# Side-chain changes in a minibinder against a glycoside hydrolase family 57 domain

The target, from a bacterial glycoside hydrolase family 57 N-terminal domain-containing protein: MGFIKIKLKKRKDIVKFNFLYSLHQHLGWPRSDKYNPEQIYIYTTDDLFDINKKVLFRIKNWVSFDII

The 93-residue starting minibinder: SSPRLRRLKRVVRRSLKRHYKRLARVAGYDGPDQDDLLYDLAADATAAFRLIRATARDIMRDEPGARRATRRFMRRAFNQFFRLMNKINDLLN

Co-folded model of the target and the binder:
């Protein structure tokens, strides 16, 4: 079990990010940081890490964020 | 044409109507927790669309003859829900 951390360029884009990420089959559990909601931790299993990266790069077409 | 697809179209229409009515109410709310209400609306609409997508997958699995029409309709439904997300996003502080 590990995580991928992303940082949204705009805090309010969490709405669009969650919508887009939720459209893919169960790949992980995105959790916003309580105090820095633009920081999202995506908890996933090691075998799904590459698939999550591919999905995130697709989402970059609609939402600006950095993978940290 | 597929009765399940026609039902799904009604579900989507009613869902969007309901969420847009709620958006209009929240947009007119001048309280300090407006953003919380917008986030709740977005989460509820996202959950609704996930269920709509699941129903569409079931239709396409069960009714191969309805697959193309269902896929075409779901492309429109996605655009409508994404537009709703953009409108919610525009109101956030």
């Amino acid at each position: 079990m590990g995580f991928i951390k992303i940082k949204l360029k705009k805090r309010k884009d969490i709405v669009k990010f969650n919508f887009l990420y939720s459209l893919h089959q169960h790949l992980g559990w995105p959790r916003s940081d309580k105090y820095n909601p633009e920081q999202i931790y995506i908890y996933t299993t090691d075998d799904l890490f590459d698939i999550n990266k591919k999905v995130l790069f697709r989402i970059k077409n609609w939402v600006s964020f950095d993978i940290i | 044409s597929s009765p399940r697809l026609r039902r799904l179209k009604r579900v989507v229409r009613r869902s969007l109507k309901r969420h847009y009515k709620r958006l209009a109410r929240v947009a007119g709310y001048d309280g300090p927790d407006q953003d919380d209400l917008l986030y709740d609306l977005a989460a509820d609409a996202t959950a609704a669309f996930r269920l709509i997508r699941a129903t569409a997958r079931d239709i396409m699995r069960d009714e191969p003859g309805a697959r193309r029409a269902t896929r075409r309709f779901m492309r429109r439904a996605f655009n409508q829900f994404f537009r709703l997300m953009n409108k919610i996003n525009d109101l956030l502080n």

The site is mostly helical, running from target Arg11 to Leu23, with Gln25 and Trp62 alongside. Target Ile14, Val15, Phe19, Leu20 and Leu23 form a hydrophobic surface that the binder covers with its second and third helices. All structures and outcomes here are computed, and none has been tested experimentally. Each trial is compared with the parent, the best design up to that point.

## Trial 1: Asn89 to Leu

Changing binder Asn89 to Leu is predicted to be very damaging. The Asn, on helix 3, rests against target Lys12, while the Leu variant has no reliable binding pose. A polar amide may suit this charged end of the site better than a hydrocarbon.

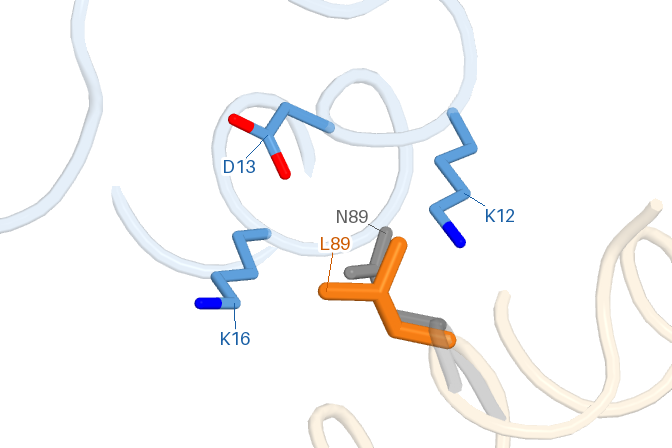
Asn89 to Leu near target Lys12, Asp13 and Lys16, with the old side chain gray, the new one orange and target residues blue. Each close-up shows one of several predicted models, with close polar atoms joined by dashes; some don't hold up in repeat predictions, and the text doesn't count them.

## Trial 2: Ala42 to Trp, Arg50 to Leu

With Ala42 changed to Trp and Arg50 to Leu, the design is expected to be a much weaker binder. In the parent's helix 2, Ala42 touches target Val15 and Arg50 hydrogen bonds to the backbone of target Ser22. The variant cannot be placed with confidence, and either crowding or the loss of a hydrogen-bond donor could be responsible.

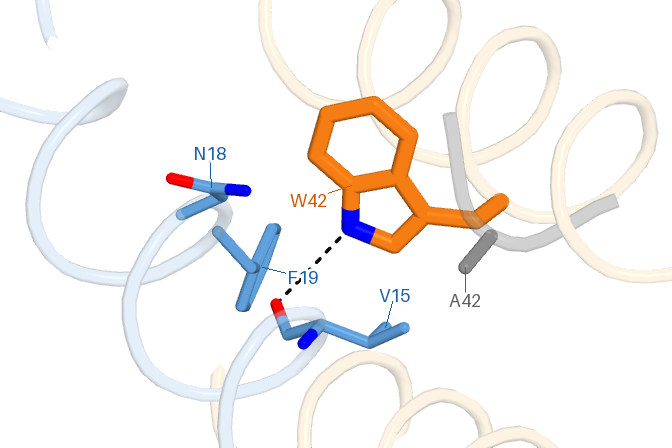
Ala42 to Trp, with target Val15, Asn18 and Phe19.

## Trial 3: Leu92 to Phe

Leu92 to Phe, in the binder's C-terminal loop, is predicted to be damaging. Leu lies against target Lys12, but Phe finds no lasting contact. The rigid ring probably fits this spot less well.

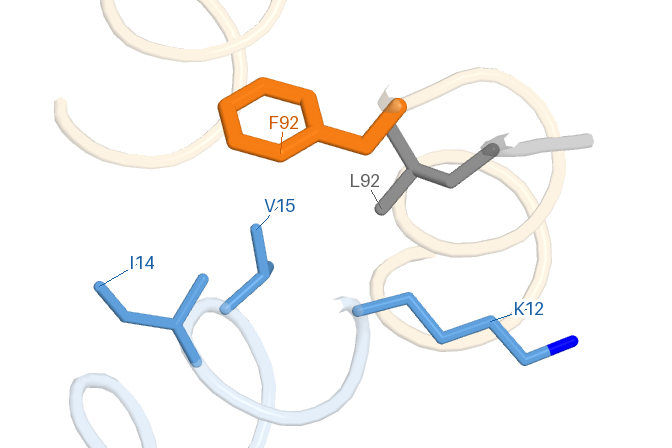
Leu92 to Phe, with target Lys12, Ile14 and Val15.

## Trial 4: Asp90 to Phe

Replacing Asp90 with Phe on helix 3 is predicted to be advantageous. Both residues only graze target Lys12, so direct contacts don't explain the gain. The change is carried forward, and in this new parent the backbone of binder Leu92 hydrogen bonds to Lys12.

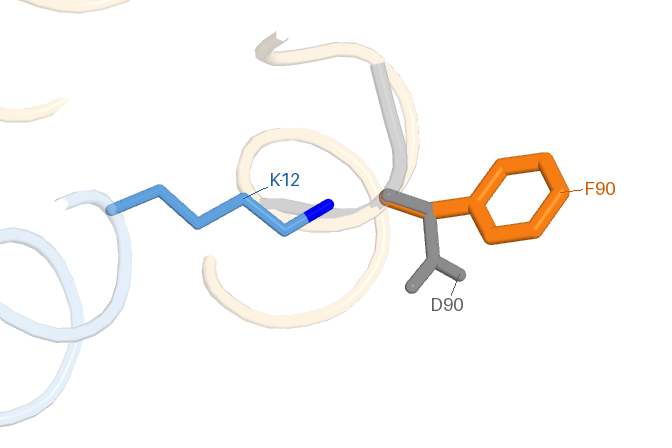
Asp90 to Phe, with target Lys12.

## Trial 5: Arg50 to Gln, Leu92 to Arg

Arg50 to Gln together with Leu92 to Arg is expected to give a far weaker binder. Gln keeps the packing and hydrogen bond at target Ser22. Arg92 abandons target Lys12 for Val15, and binder Tyr39 loses its hold on target Ile14 and Val15. Repulsion between Arg92 and Lys12 is plausible, though neither change is tested alone.

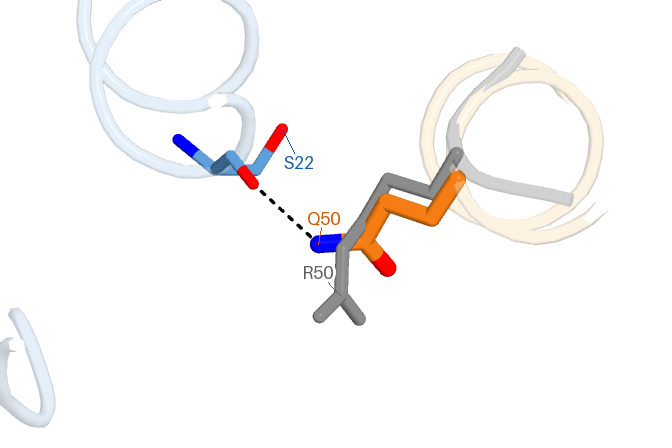
Arg50 to Gln, with target Ser22.

## Trial 6: Tyr39 to Asp, Arg57 to Phe

Changing Tyr39 to Asp and Arg57 to Phe, both on helix 2, is predicted to be highly damaging. The Tyr ring covers target Ile14 and Val15, whereas the short, charged Asp hardly reaches Val15. Position 57 has no stable target contact before or after, so the lost hydrophobic cover is the likelier cause.

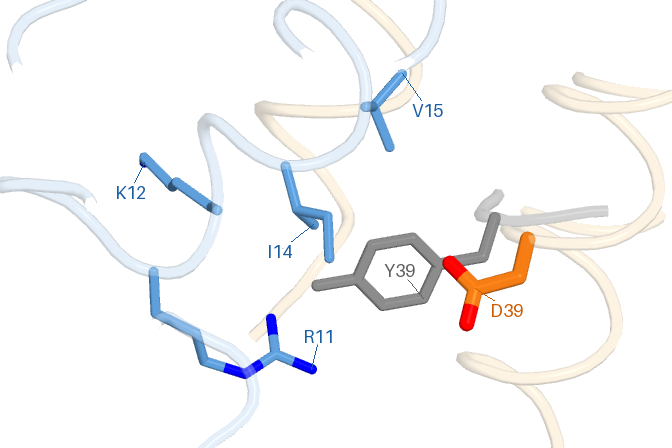
Tyr39 to Asp, with target Arg11, Lys12, Ile14 and Val15.

## Trial 7: Phe82 to Leu

A weaker binder is expected when Phe82 becomes Leu. From helix 3, Phe spans target Lys16, Phe19, Leu20 and Trp62. Leu keeps only Phe19, and the hydrogen bond from binder Leu92 to target Lys12 also disappears. Hydrophobicity alone seems insufficient where a broad ring bridges so much surface.

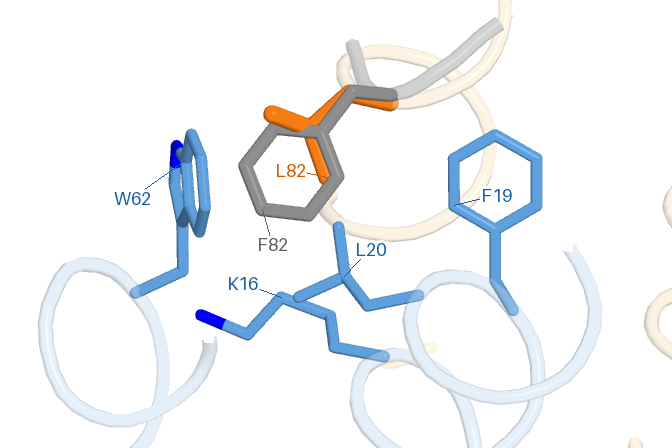
Phe82 to Leu, with target Lys16, Phe19, Leu20 and Trp62.

## Trial 8: Ala42 to Tyr, Leu92 to Tyr

Putting Tyr in place of both Ala42 and Leu92 is predicted to be severely damaging. In the parent, these residues meet target Val15 and Lys12 respectively, but the variant has no dependable pose. Either ring may be too bulky for its position.

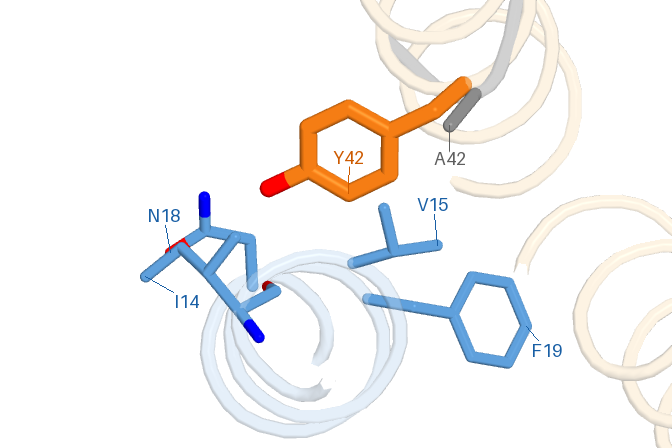
Ala42 to Tyr, laid onto the parent's pose, with target Ile14, Val15, Asn18 and Phe19.

## Trial 9: Ala42 to Trp

Ala42 to Trp alone is expected to make a much weaker binder. Again no convincing complex emerges, so this change is enough to account for trial 2. The Ala methyl sits directly against target Val15, and a large ring there probably holds the helices apart.

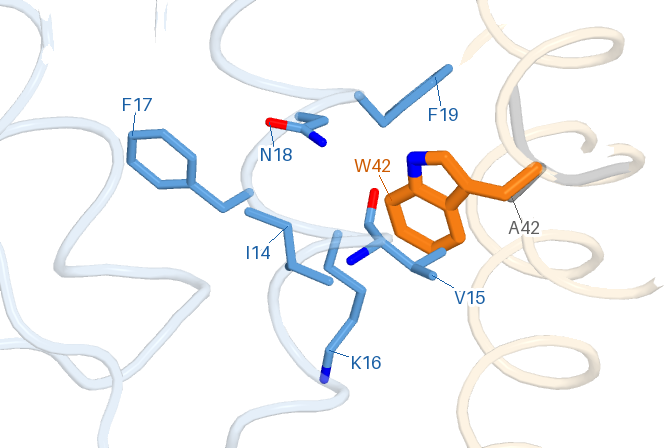
Ala42 to Trp, laid onto the parent's pose, with target Ile14 through Phe19.

## Trial 10: Arg53 to Leu, Met85 to Leu

The combination of Arg53 to Leu and Met85 to Leu is predicted to be advantageous. On helix 2, Leu53 still packs against target Leu23 but cannot hydrogen bond to its backbone as Arg did. Binder Arg57 takes over that bond and also leans on target Gln25.

On helix 3, Leu85 keeps Met's contacts with target Val15 and Phe19, while binder Asn89 now reaches Val15 too. Both leucines suit their nonpolar neighbours, but their contributions cannot be separated. Both enter the parent.

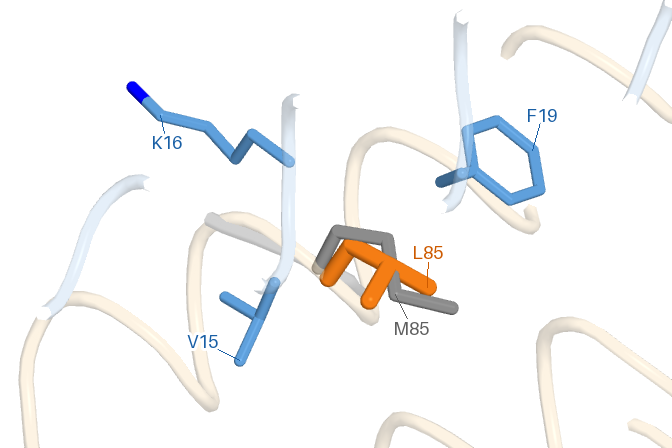
Met85 to Leu, with target Val15, Lys16 and Phe19.

## Trial 11: Tyr39 to Glu

Tyr39 to Glu is predicted to be very damaging. The packing on target Ile14 and Val15 vanishes. Further away, binder Asn89 loses hydrogen bonds to target Lys12 and Asp13, and binder Arg57 slips off target Gln25. As with Asp, a carboxylate appears a poor substitute for the ring, which may help seat the whole binder.

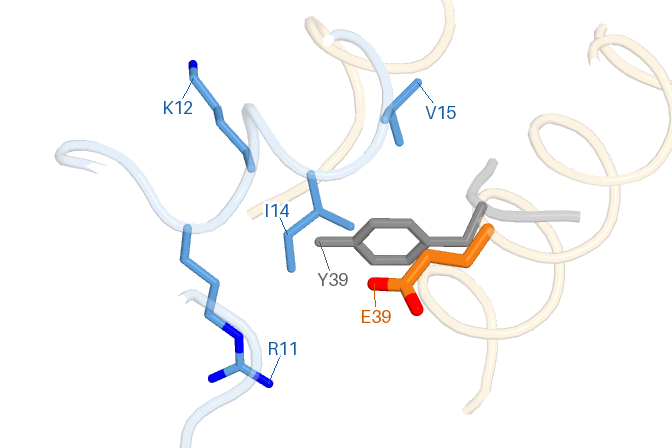
Tyr39 to Glu, with target Arg11, Lys12, Ile14 and Val15.

## Trial 12: Arg57 to Leu

With Arg57 changed to Leu, the design is expected to be a far weaker binder. Leu cannot hydrogen bond to the backbone of target Leu23 and only brushes Gln25. Arg57 had no steady contact at trial 6, but with Arg53 gone, its long reach and donor groups seem to matter.

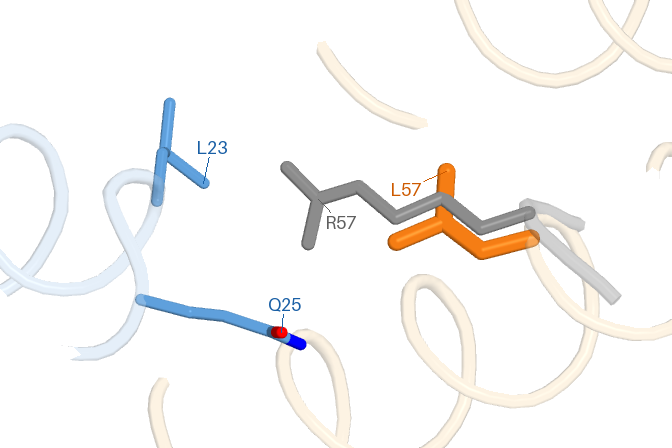
Arg57 to Leu, with target Leu23 and Gln25.

## Trial 13: Leu85 to Ile, Asn89 to Val

Leu85 to Ile paired with Asn89 to Val is predicted to be damaging. Ile adds target Lys16 to the contacts with Val15 and Phe19. Val89 still packs on target Lys12, Val15 and Lys16 but lacks Asn's hydrogen bonds to Lys12 and Asp13, and binder Leu92 leaves Val15. These losses may outweigh the added packing.

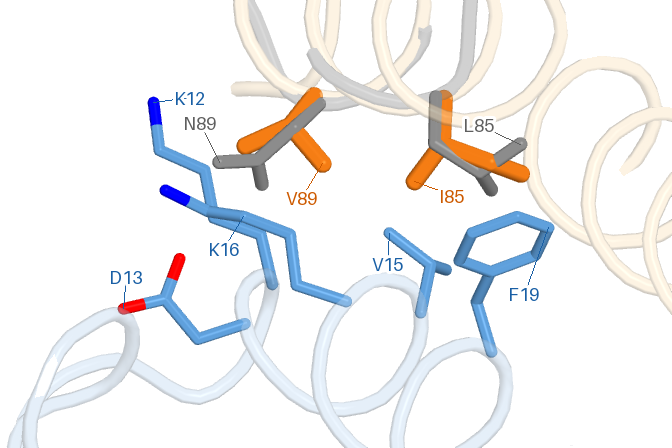
Asn89 to Val and Leu85 to Ile, with target Lys12, Asp13, Val15, Lys16 and Phe19.

## Trial 14: Asn89 to Gln

Lengthening Asn89 to Gln is expected to yield a weaker binder. Gln retains the packing and the hydrogen bonds to target Lys12 and Asp13, yet binder Leu92 again loses target Val15. The extra methylene may nudge the binder's tail away, suggesting that length matters here as well as polarity.

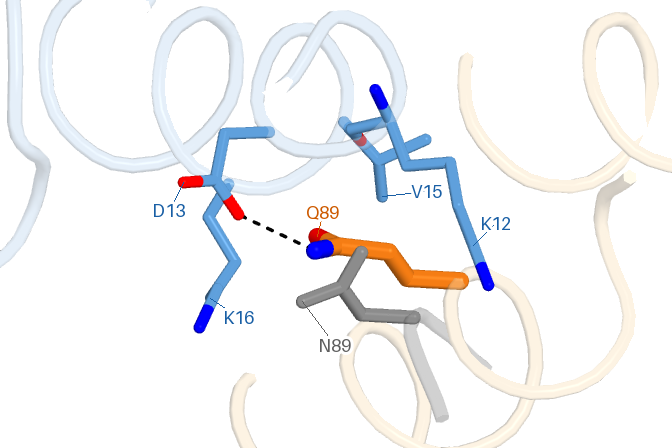
Asn89 to Gln, with target Lys12, Asp13, Val15 and Lys16.

## Trial 15: Leu92 to Trp

Leu92 to Trp is predicted to be highly damaging. The parent's Leu nestles against target Lys12 and Val15, with its backbone hydrogen bonded to Lys12. With Trp the binding pose becomes uncertain. As with Phe, the ring is probably a poor fit.

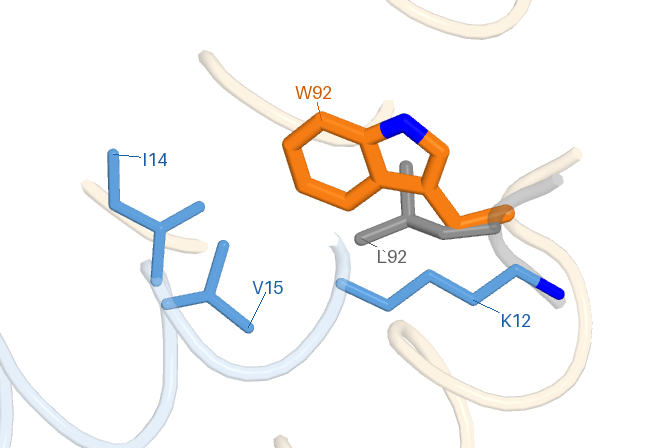
Leu92 to Trp, with target Lys12, Ile14 and Val15.

## Trial 16: Arg50 to Ile, Leu92 to Tyr

A much weaker binder is expected from Arg50 to Ile with Leu92 to Tyr. No trustworthy pose is found. The Ile side chain cannot reproduce Arg's hydrogen bond to target Ser22, and Tyr brings another ring to where Leu meets target Lys12 and Val15. Since Phe and Trp each do harm there, Arg50's own importance remains unclear.

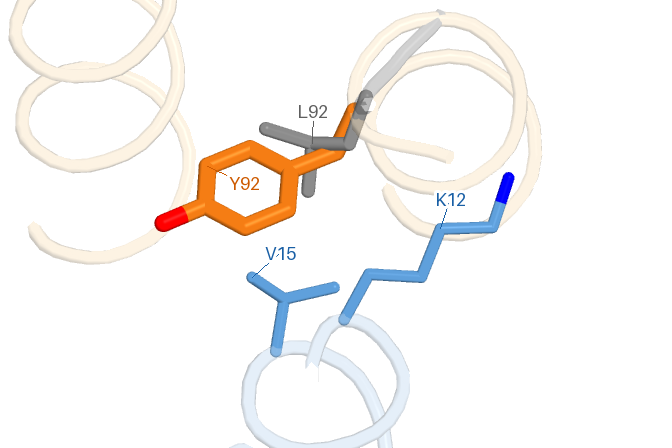
Leu92 to Tyr, laid onto the parent's pose, with target Lys12 and Val15.

## Trial 17: Leu85 to Ile

On its own, Leu85 to Ile is predicted to be advantageous, and it is kept. Ile holds target Val15 and Phe19 and adds Lys16, probably because branching nearer the backbone fills this space better. Binder Asn89 retains its hydrogen bonds. This points to Asn89 to Val as the harmful change in trial 13.

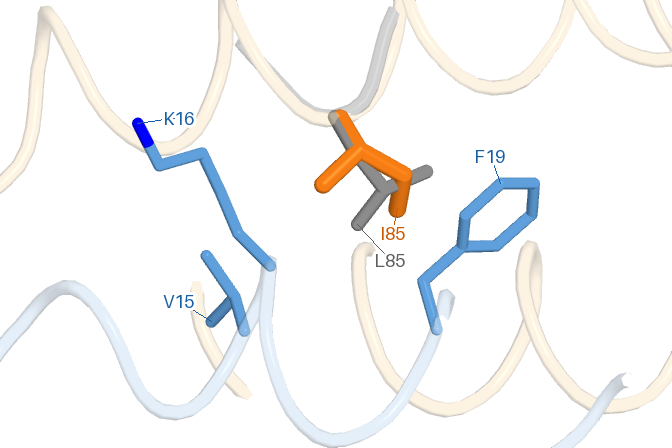
Leu85 to Ile, with target Val15, Lys16 and Phe19.

## What the predictions favor

The best design carries Arg53 to Leu, Met85 to Ile and Asp90 to Phe. It has a confidently modelled interface and is expected to be a much stronger binder than the start.

Its sequence: SSPRLRRLKRVVRRSLKRHYKRLARVAGYDGPDQDDLLYDLAADATAAFRLILATARDIMRDEPGARRATRRFMRRAFNQFFRLINKINFLLN

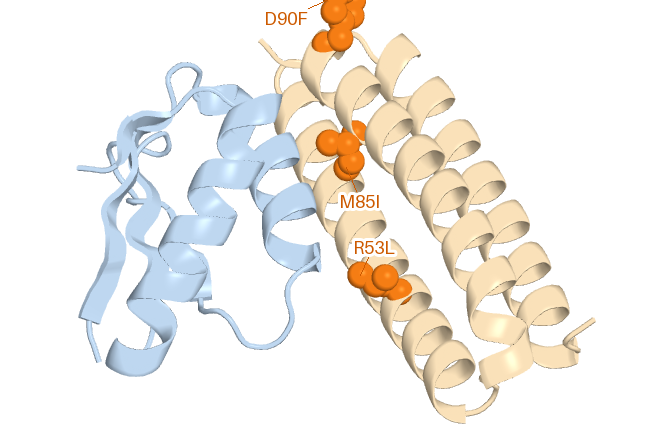
The final complex, with the target pale blue, the binder pale orange and side chains that differ from the start as orange spheres.

The predictions favor a close-fitting hydrophobic centre around target Phe19. Binder Phe82 supplies a broad ring, and Ile85 a branched aliphatic side chain. Binder Thr46, Phe49, Phe78 and Phe81 also pack there, though they are never varied. Beside target Val15, the binder does best with a ring at 39, a small residue at 42 and Leu at 92. Phe is favored over Asp at 90 for reasons the contacts leave open.

At the edges, the preference is for polar side chains of suitable length. Binder Asn89 meets target Lys12 and Asp13, while Arg57, alongside Leu53, reaches the backbone of target Leu23. Binder Arg50 bonds to target Ser22, but is never changed alone.

The changes to avoid are acidic residues at 39, bulky rings at 42 or 92, a smaller side chain at 82, and hydrophobic replacements for the hydrogen-bonding residues at 57 and 89.